The target is large ribosomal subunit protein bL25.

Target sequence: MSTIQATIRNTKSKGQVNLLRQNGQVPGIIYGGENPNEKISLSKKEVTSLINKENFLSNVISMNIDGNEQKVLPREITFDTVTDEPIHVDFLRIVKGAKIILEIPVRFINHELSPGLKRGGVLNIVRRKVELRCPTENIPTELVVDLEGLEIGASIKISFIKLPENVTPTIQGRDFVIATVAAPTVVKEPEKPVEATEEASAEGETKTEGDKPAEGEDKTKEEAKPAAEKK

Starting nanobody, numbered sequentially rather than by an antibody scheme: DVQLVESGGGLVQPGGSLRLSCAASGFTFDDLSMGWFRQAPGKEREFIGTIQTFHGLTWYAVSEKGRFTISRDNSKNTLYLQMNSLRPEDTAVYYCARRDIYSPQSDFDYWGQGTLVTVSS

Backbone model:
Amino acid sequence: MSTIQATIRNTKSKGQVNLLRQNGQVPGIIYGGENPNEKISLSKKEVTSLINKENFLSNVISMNIDGNEQKVLPREITFDTVTDEPIHVDFLRIVKGAKIILEIPVRFINHELSPGLKRGGVLNIVRRKVELRCPTENIPTELVVDLEGLEIGASIKISFIKLPENVTPTIQGRDFVIATVAAPTVVKEPEKPVEATEEASAEGETKTEGDKPAEGEDKTKEEAKPAAEKK
Amino acid sequence: DVQLVESGGGLVQPGGSLRLSCAASGFTFDDLSMGWFRQAPGKEREFIGTIQTFHGLTWYAVSEKGRFTISRDNSKNTLYLQMNSLRPEDTAVYYCARRDIYSPQSDFDYWGQGTLVTVSS
């Protein structure tokens, strides 16, 4: 956990705030908890370094504010639309025992260990981020989904992912889908790397054979499955 | 230190059943991939299947599907292999192994010493 240096600012006008930015500072605010909101400024160098860290919005950081250290969570960063440089940063105070709601990114690993993907199946990602209710002392930076052993037709649901202690999805009462391993689509005529999206489910309902749900189940089971009794 | 100890091997008649255990120490069964392998005399080690310890998803080599069942008991840090309808060609030393799902190499990094299973009349 790196410590970021900040100072309390007493800026009262847009001109004073703009001067901070011209001097290589980024204005920010710390809110939450029982203490009043604090107006702060940080070095643009430090803010840029923070932004460059992966999953930065889910990482609790330690901030030293004029000699006083407290833990905060970055919540929002405003960027200049022209220069793409940070111009304002919001931080939430970490209060013991509190819970917050944030979106946690999902990372998929071990694609090569999925039998379904090896057979040419496609990983169809439904949610790249999952909204979780997290205690402030236990915020995951990412959710990892291990693809080992997944066959074509597998459905990866939230129960498939180990969540940290006291972390729960905001959607409750159902086991919602994160991703699926879908059968390969109809073979596309043009082999174009950029056009791989045409293999996506655009032709999905025309690709499957033997997908008669009611007919095939009844007749095939009655005749083809006397072996279920023997075996 | 990480240690895996297989047990439950022995002599069994064709058509019989046997359950192997793999006791783990030095780590907890928590978000890992555990596997079973076997090596028959004079042959290379053969993959049987894996189980992910958190959600319990199993994956088996095609040839073993239906006869072998992998399970685990996380409270006992123990991995199981239930073998049914055993045949003489199942005679081998059976190994359990551990793979950290986050390992960059995705290789099994810890192995047990093995337990011998003999299937004969």

All structures and binding outcomes here are computed predictions, and none has been checked by experiment.

The first variant carries Y102W in CDR3, where the tyrosine rests against the target's strand residues I109 and V144. Our model suggests that this substitution hinders recognition of the target, so the starting design remains the incumbent. The variant cannot be placed reliably on the target. The larger indole may be too bulky for this patch.

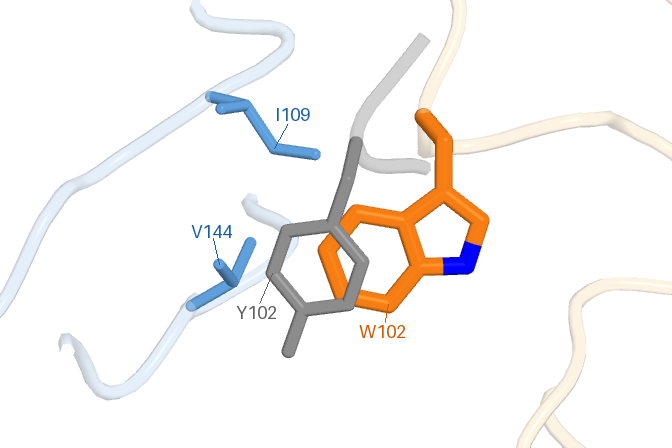
Y102W beside target residues I109 and V144, with the old side chain in gray, the new one in orange and the target's residues in blue. These views use one predicted model apiece and draw its polar contacts as dashes; the text counts only contacts that most of the models share.

H55I replaces a CDR2 histidine that lies against the target's F160. The predicted consequence for complex formation is a large loss, and the histidine stays. No trustworthy binding mode emerges. Hydrophobicity alone seems insufficient here, perhaps because isoleucine has neither the flat ring nor the polar nitrogens of histidine.

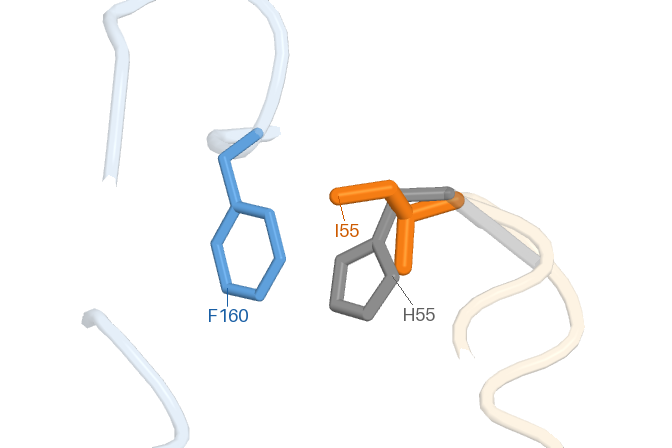
H55I overlaid on the incumbent's pose, next to target residue F160.

F54Y adds a hydroxyl to the CDR2 ring that contacts the target's F160, I161 and K162. With this substitution, the computed verdict for binding is essentially no change, and the incumbent stands. Tyrosine meets the same residues, while the binder's W59 loses contact with the target's E151. The shared aromatic ring probably does the work, with the hydroxyl adding little.

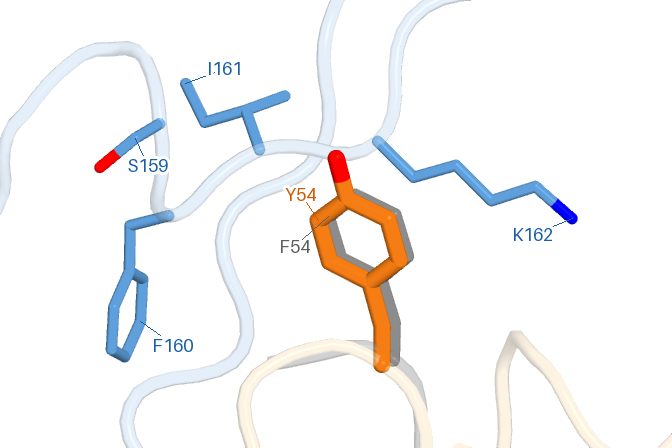
F54Y with target residues S159, F160, I161 and K162.

I101N alters a CDR3 isoleucine that sits against the target's I109 and D146 and makes a backbone hydrogen bond to its N110. Introducing it sharply decreases predicted affinity, and it is set aside. The model finds no dependable arrangement for the complex. Asparagine is similar in size but polar, so it likely gives up nonpolar packing that holds this loop against the target.

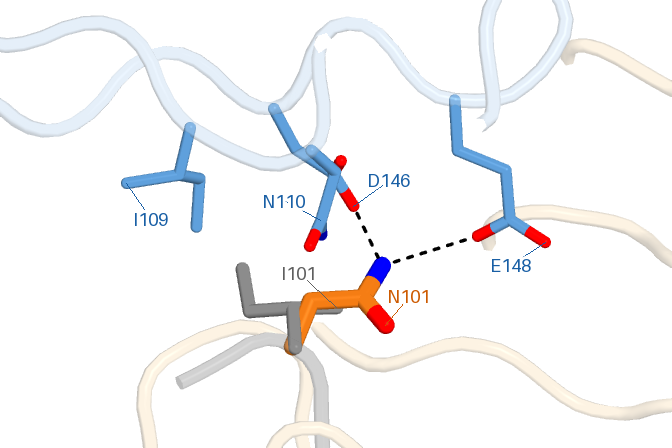
I101N among target residues I109, N110, D146 and E148.

Q105P changes a CDR3 glutamine that has no consistent contact with the target. Following this substitution, modelled binding is enhanced, and the variant becomes the incumbent. The proline nestles against the target's loop residues E112 and L113. Elsewhere, binder W59 loses its contact with target E151, binder R99 its salt bridge with target D146, and binder S106 its hydrogen bond to target N110. The new packing, perhaps helped by a stiffer CDR3 backbone, appears to outweigh those losses.

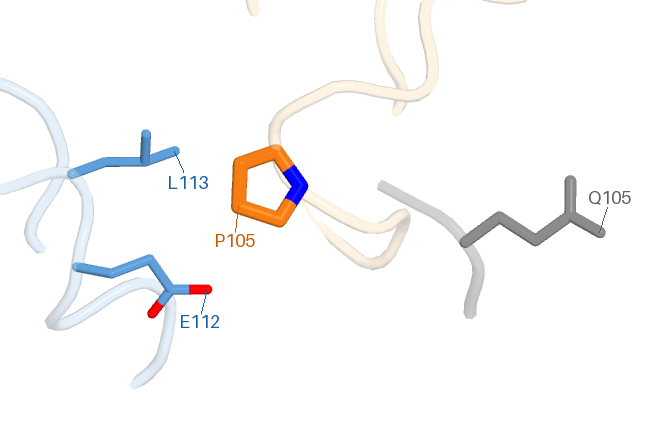
Q105P near target residues E112 and L113, with the previous binder superimposed on the new pose.

R99L, made with P105 in place, exchanges the CDR3 arginine that forms a salt bridge with the target's E148. In short, the prediction is much worse, and arginine is retained. The variant has no well-defined position on the target. Leucine cannot pair with a carboxylate, which plausibly leaves E148 in the interface without a compensating charge.

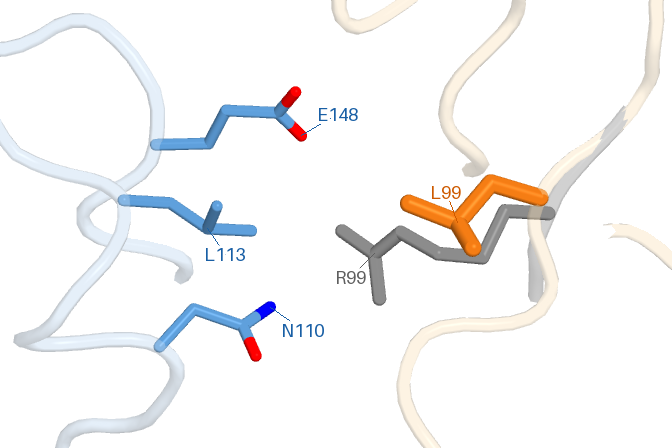
R99L placed on the incumbent's pose, with target residues N110, L113 and E148.

Y102H puts a smaller ring in place of the tyrosine that covers the target's I109 and V144. Our model suggests that this has little effect on recognition, so the incumbent keeps its tyrosine. Histidine only grazes the target's R107, I109 and V144, while the binder's D31 gains contact with the target's K162. A single aromatic ring may be adequate here even with lighter packing, whereas tryptophan's fused rings seem harder to accommodate.

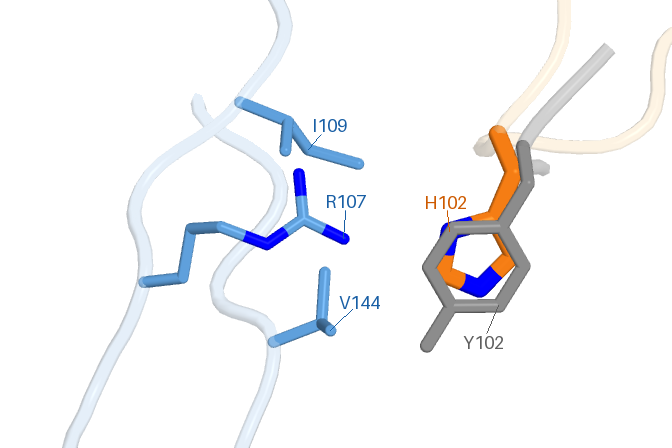
Y102H facing target residues R107, I109 and V144.

W59I swaps out a CDR2 tryptophan that, in the incumbent, lies across the target's L113, P115 and E148. The computed effect on complex formation is a large gain, and this variant, carrying both I59 and P105, takes over as the incumbent. Isoleucine keeps the contacts with L113 and E148 and touches G149 instead of P115. The binder's Q52 now presses against the target's E148, although binder D31 also comes near the like-charged target D146. A compact aliphatic side chain probably fits these target loops better than the broad indole and lets neighboring binder residues settle closer.

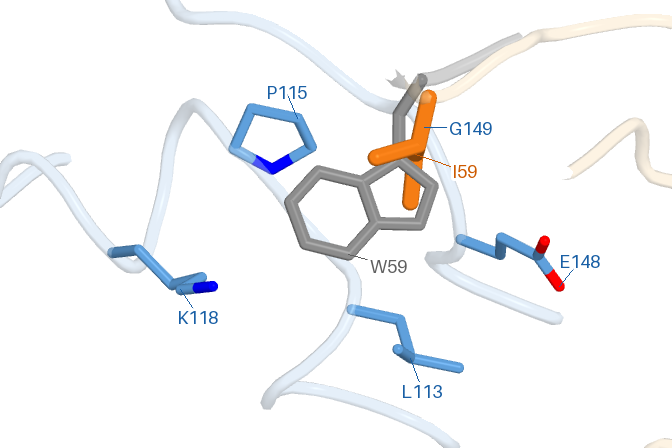
W59I with target residues L113, P115, K118, E148 and G149.

Y102E places an acidic side chain where the binder's tyrosine meets the target's I109 and V144. The predicted verdict for binding is severe impairment, and the incumbent is unchanged. Glutamate forms a salt bridge with the target's R107, but the hydrophobic packing disappears and the binder shifts. Binder D31 moves away from target D146, and binder H55 loses the hydrogen bond it makes to the D146 backbone in the incumbent. The new charge pair apparently cannot repay the loss of the ring and the disturbance across the interface.

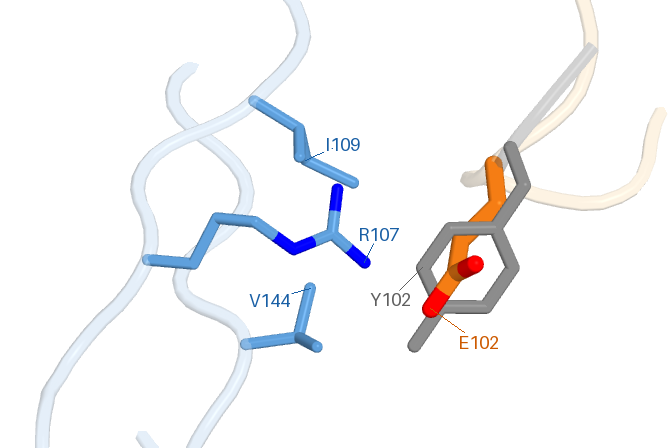
Y102E alongside target residues R107, I109 and V144.

L57T changes a CDR2 leucine in contact with the target's G149, L150 and F160. Introducing it leaves expected affinity about where it was, and it is not carried forward. Threonine still touches G149 and F160, gives up L150, and hydrogen bonds to the backbone of the target's E148. The polar gain may roughly cancel the lost packing.

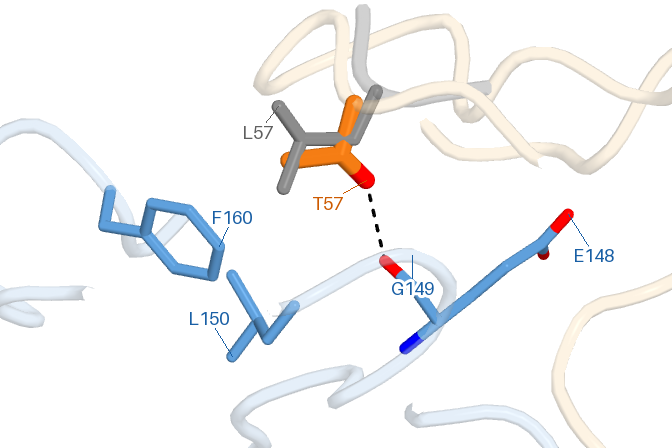
L57T beside target residues E148, G149, L150 and F160.

I101F enlarges the CDR3 residue that contacts the target's I109 and D146 and has a backbone hydrogen bond with its N110. Following this substitution, predicted binding is greatly reduced, so isoleucine stays. Phenylalanine still meets I109 and D146 and also reaches the target's V144, but the hydrogen bond is gone and the binder's Y102 loses contact with I109. The ring likely crowds its neighbor and displaces the loop. Taken with I101N, this suggests that the position needs both nonpolar character and moderate size.

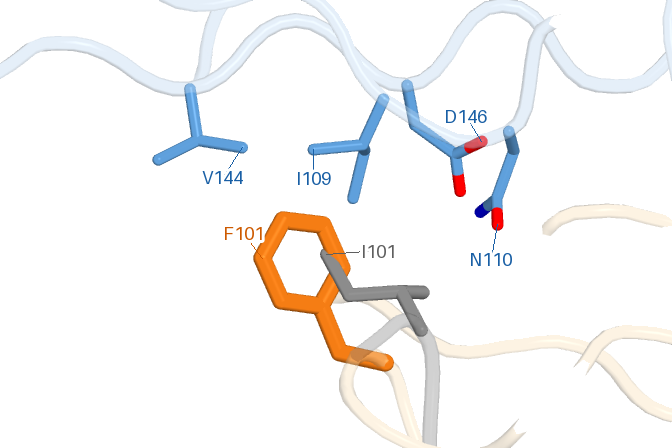
I101F among target residues I109, N110, V144 and D146.

H55S replaces the histidine that, in this incumbent, both leans on the target's F160 and hydrogen bonds to the backbone of its D146. Summed up briefly, the computed result is far worse, and the incumbent holds. The model cannot settle on a bound structure. Serine can form hydrogen bonds, but it is probably too short to make this one and offers F160 little surface.

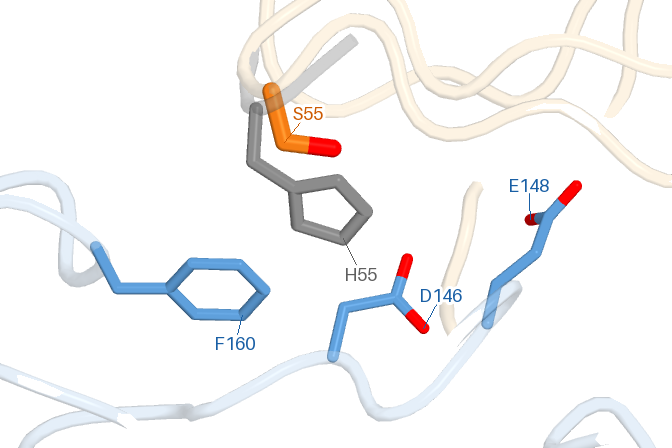
H55S superimposed on the incumbent's pose, with target residues D146, E148 and F160.

R99T puts a short polar side chain in place of the arginine paired with the target's E148. Our model suggests that this strongly hinders recognition, and the substitution is dropped. The bound geometry is too uncertain to assign contacts. Since threonine, like leucine, fails to stand in for arginine, the position probably depends on positive charge and reach.

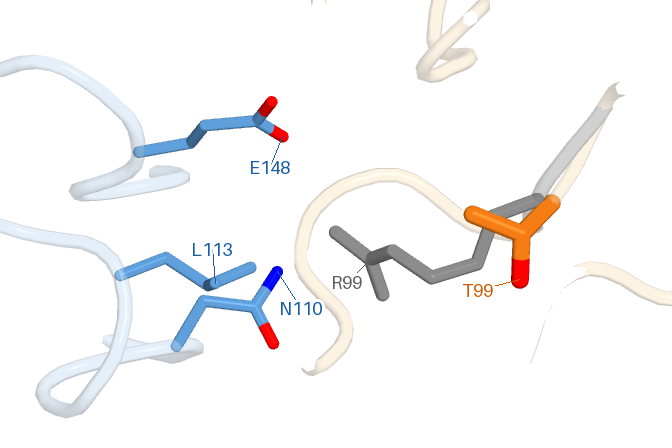
R99T overlaid on the incumbent's pose, near target residues N110, L113 and E148.

T50D changes a CDR2 threonine that hydrogen bonds to the target's E148. The modelled consequence for complex formation is a heavy loss, and threonine is kept. No convincing complex is predicted. Aspartate would replace a hydrogen bond donor with a negative charge beside the glutamate, so repulsion is a likely cause.

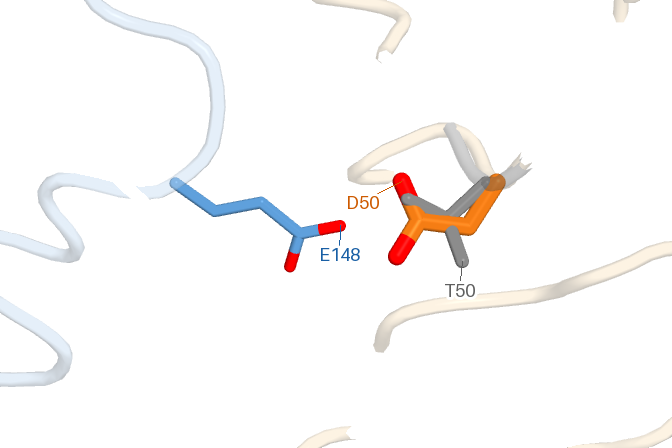
T50D mapped onto the incumbent's pose, beside target residue E148.

H55A trims to a methyl group the histidine that engages the target's F160 and D146 backbone. With alanine there, the expected verdict for binding is major impairment, and the incumbent remains. This variant also lacks a reliable placement. Isoleucine, serine and alanine all fall well short, which suggests that histidine's combination of a flat ring and hydrogen bonding suits the site.

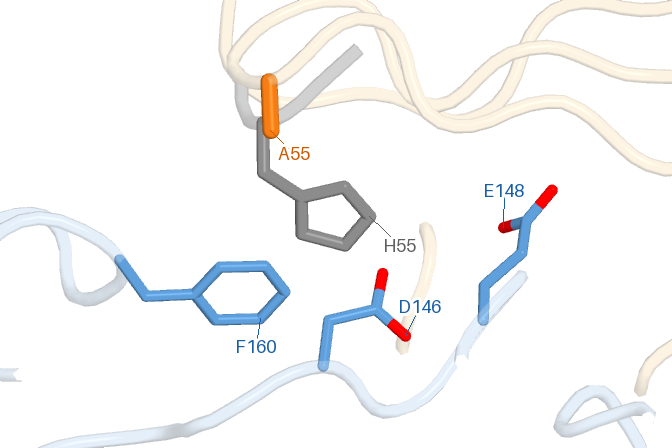
H55A set on the incumbent's pose, with target residues D146, E148 and F160.

The best design of the series is the starting nanobody with W59I and Q105P. Its predicted binding ranks far above that of the start, and its interface is modelled with moderate confidence.

Final sequence: DVQLVESGGGLVQPGGSLRLSCAASGFTFDDLSMGWFRQAPGKEREFIGTIQTFHGLTIYAVSEKGRFTISRDNSKNTLYLQMNSLRPEDTAVYYCARRDIYSPPSDFDYWGQGTLVTVSS

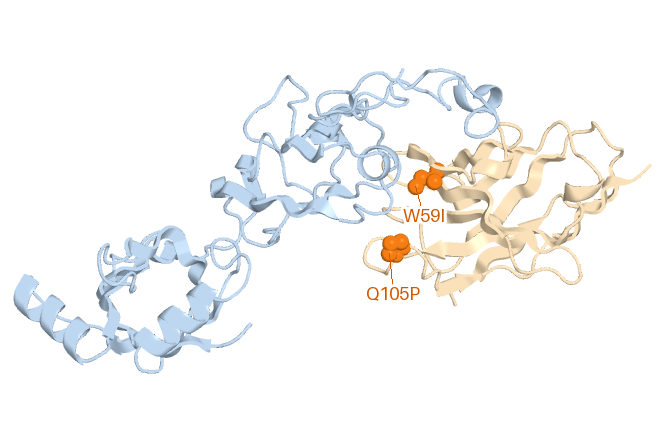
The whole final complex, with the target in pale blue, the binder in pale orange and the substituted side chains I59 and P105 as orange spheres.

The predictions favor a binder that surrounds the target's E148 with complementary partners: a long, positive side chain at R99 and hydrogen bond donors at T50 and S33, although S33 is not varied here. Near the target's F160 they favor histidine at binder position 55 and an aromatic ring at 54, where phenylalanine and tyrosine do about equally well. Position 57 accepts leucine or threonine, and the binder's D30, also untested, pairs with the target's K162.

On the target's I109 and V144 patch, the preference is for a medium-sized aliphatic residue at binder position 101 and a single ring, tyrosine or histidine, at 102. Around the target's L113, compact nonpolar side chains give the predicted gains, with isoleucine at 59 and proline at 105.

The predictions argue against extra bulk at binder positions 59, 101 and 102, acidic residues at 50 and 102, a polar residue at 101, and giving up H55 or R99. They also caution against judging a substitution by a single new salt bridge or hydrogen bond, which may not make up for the packing it displaces.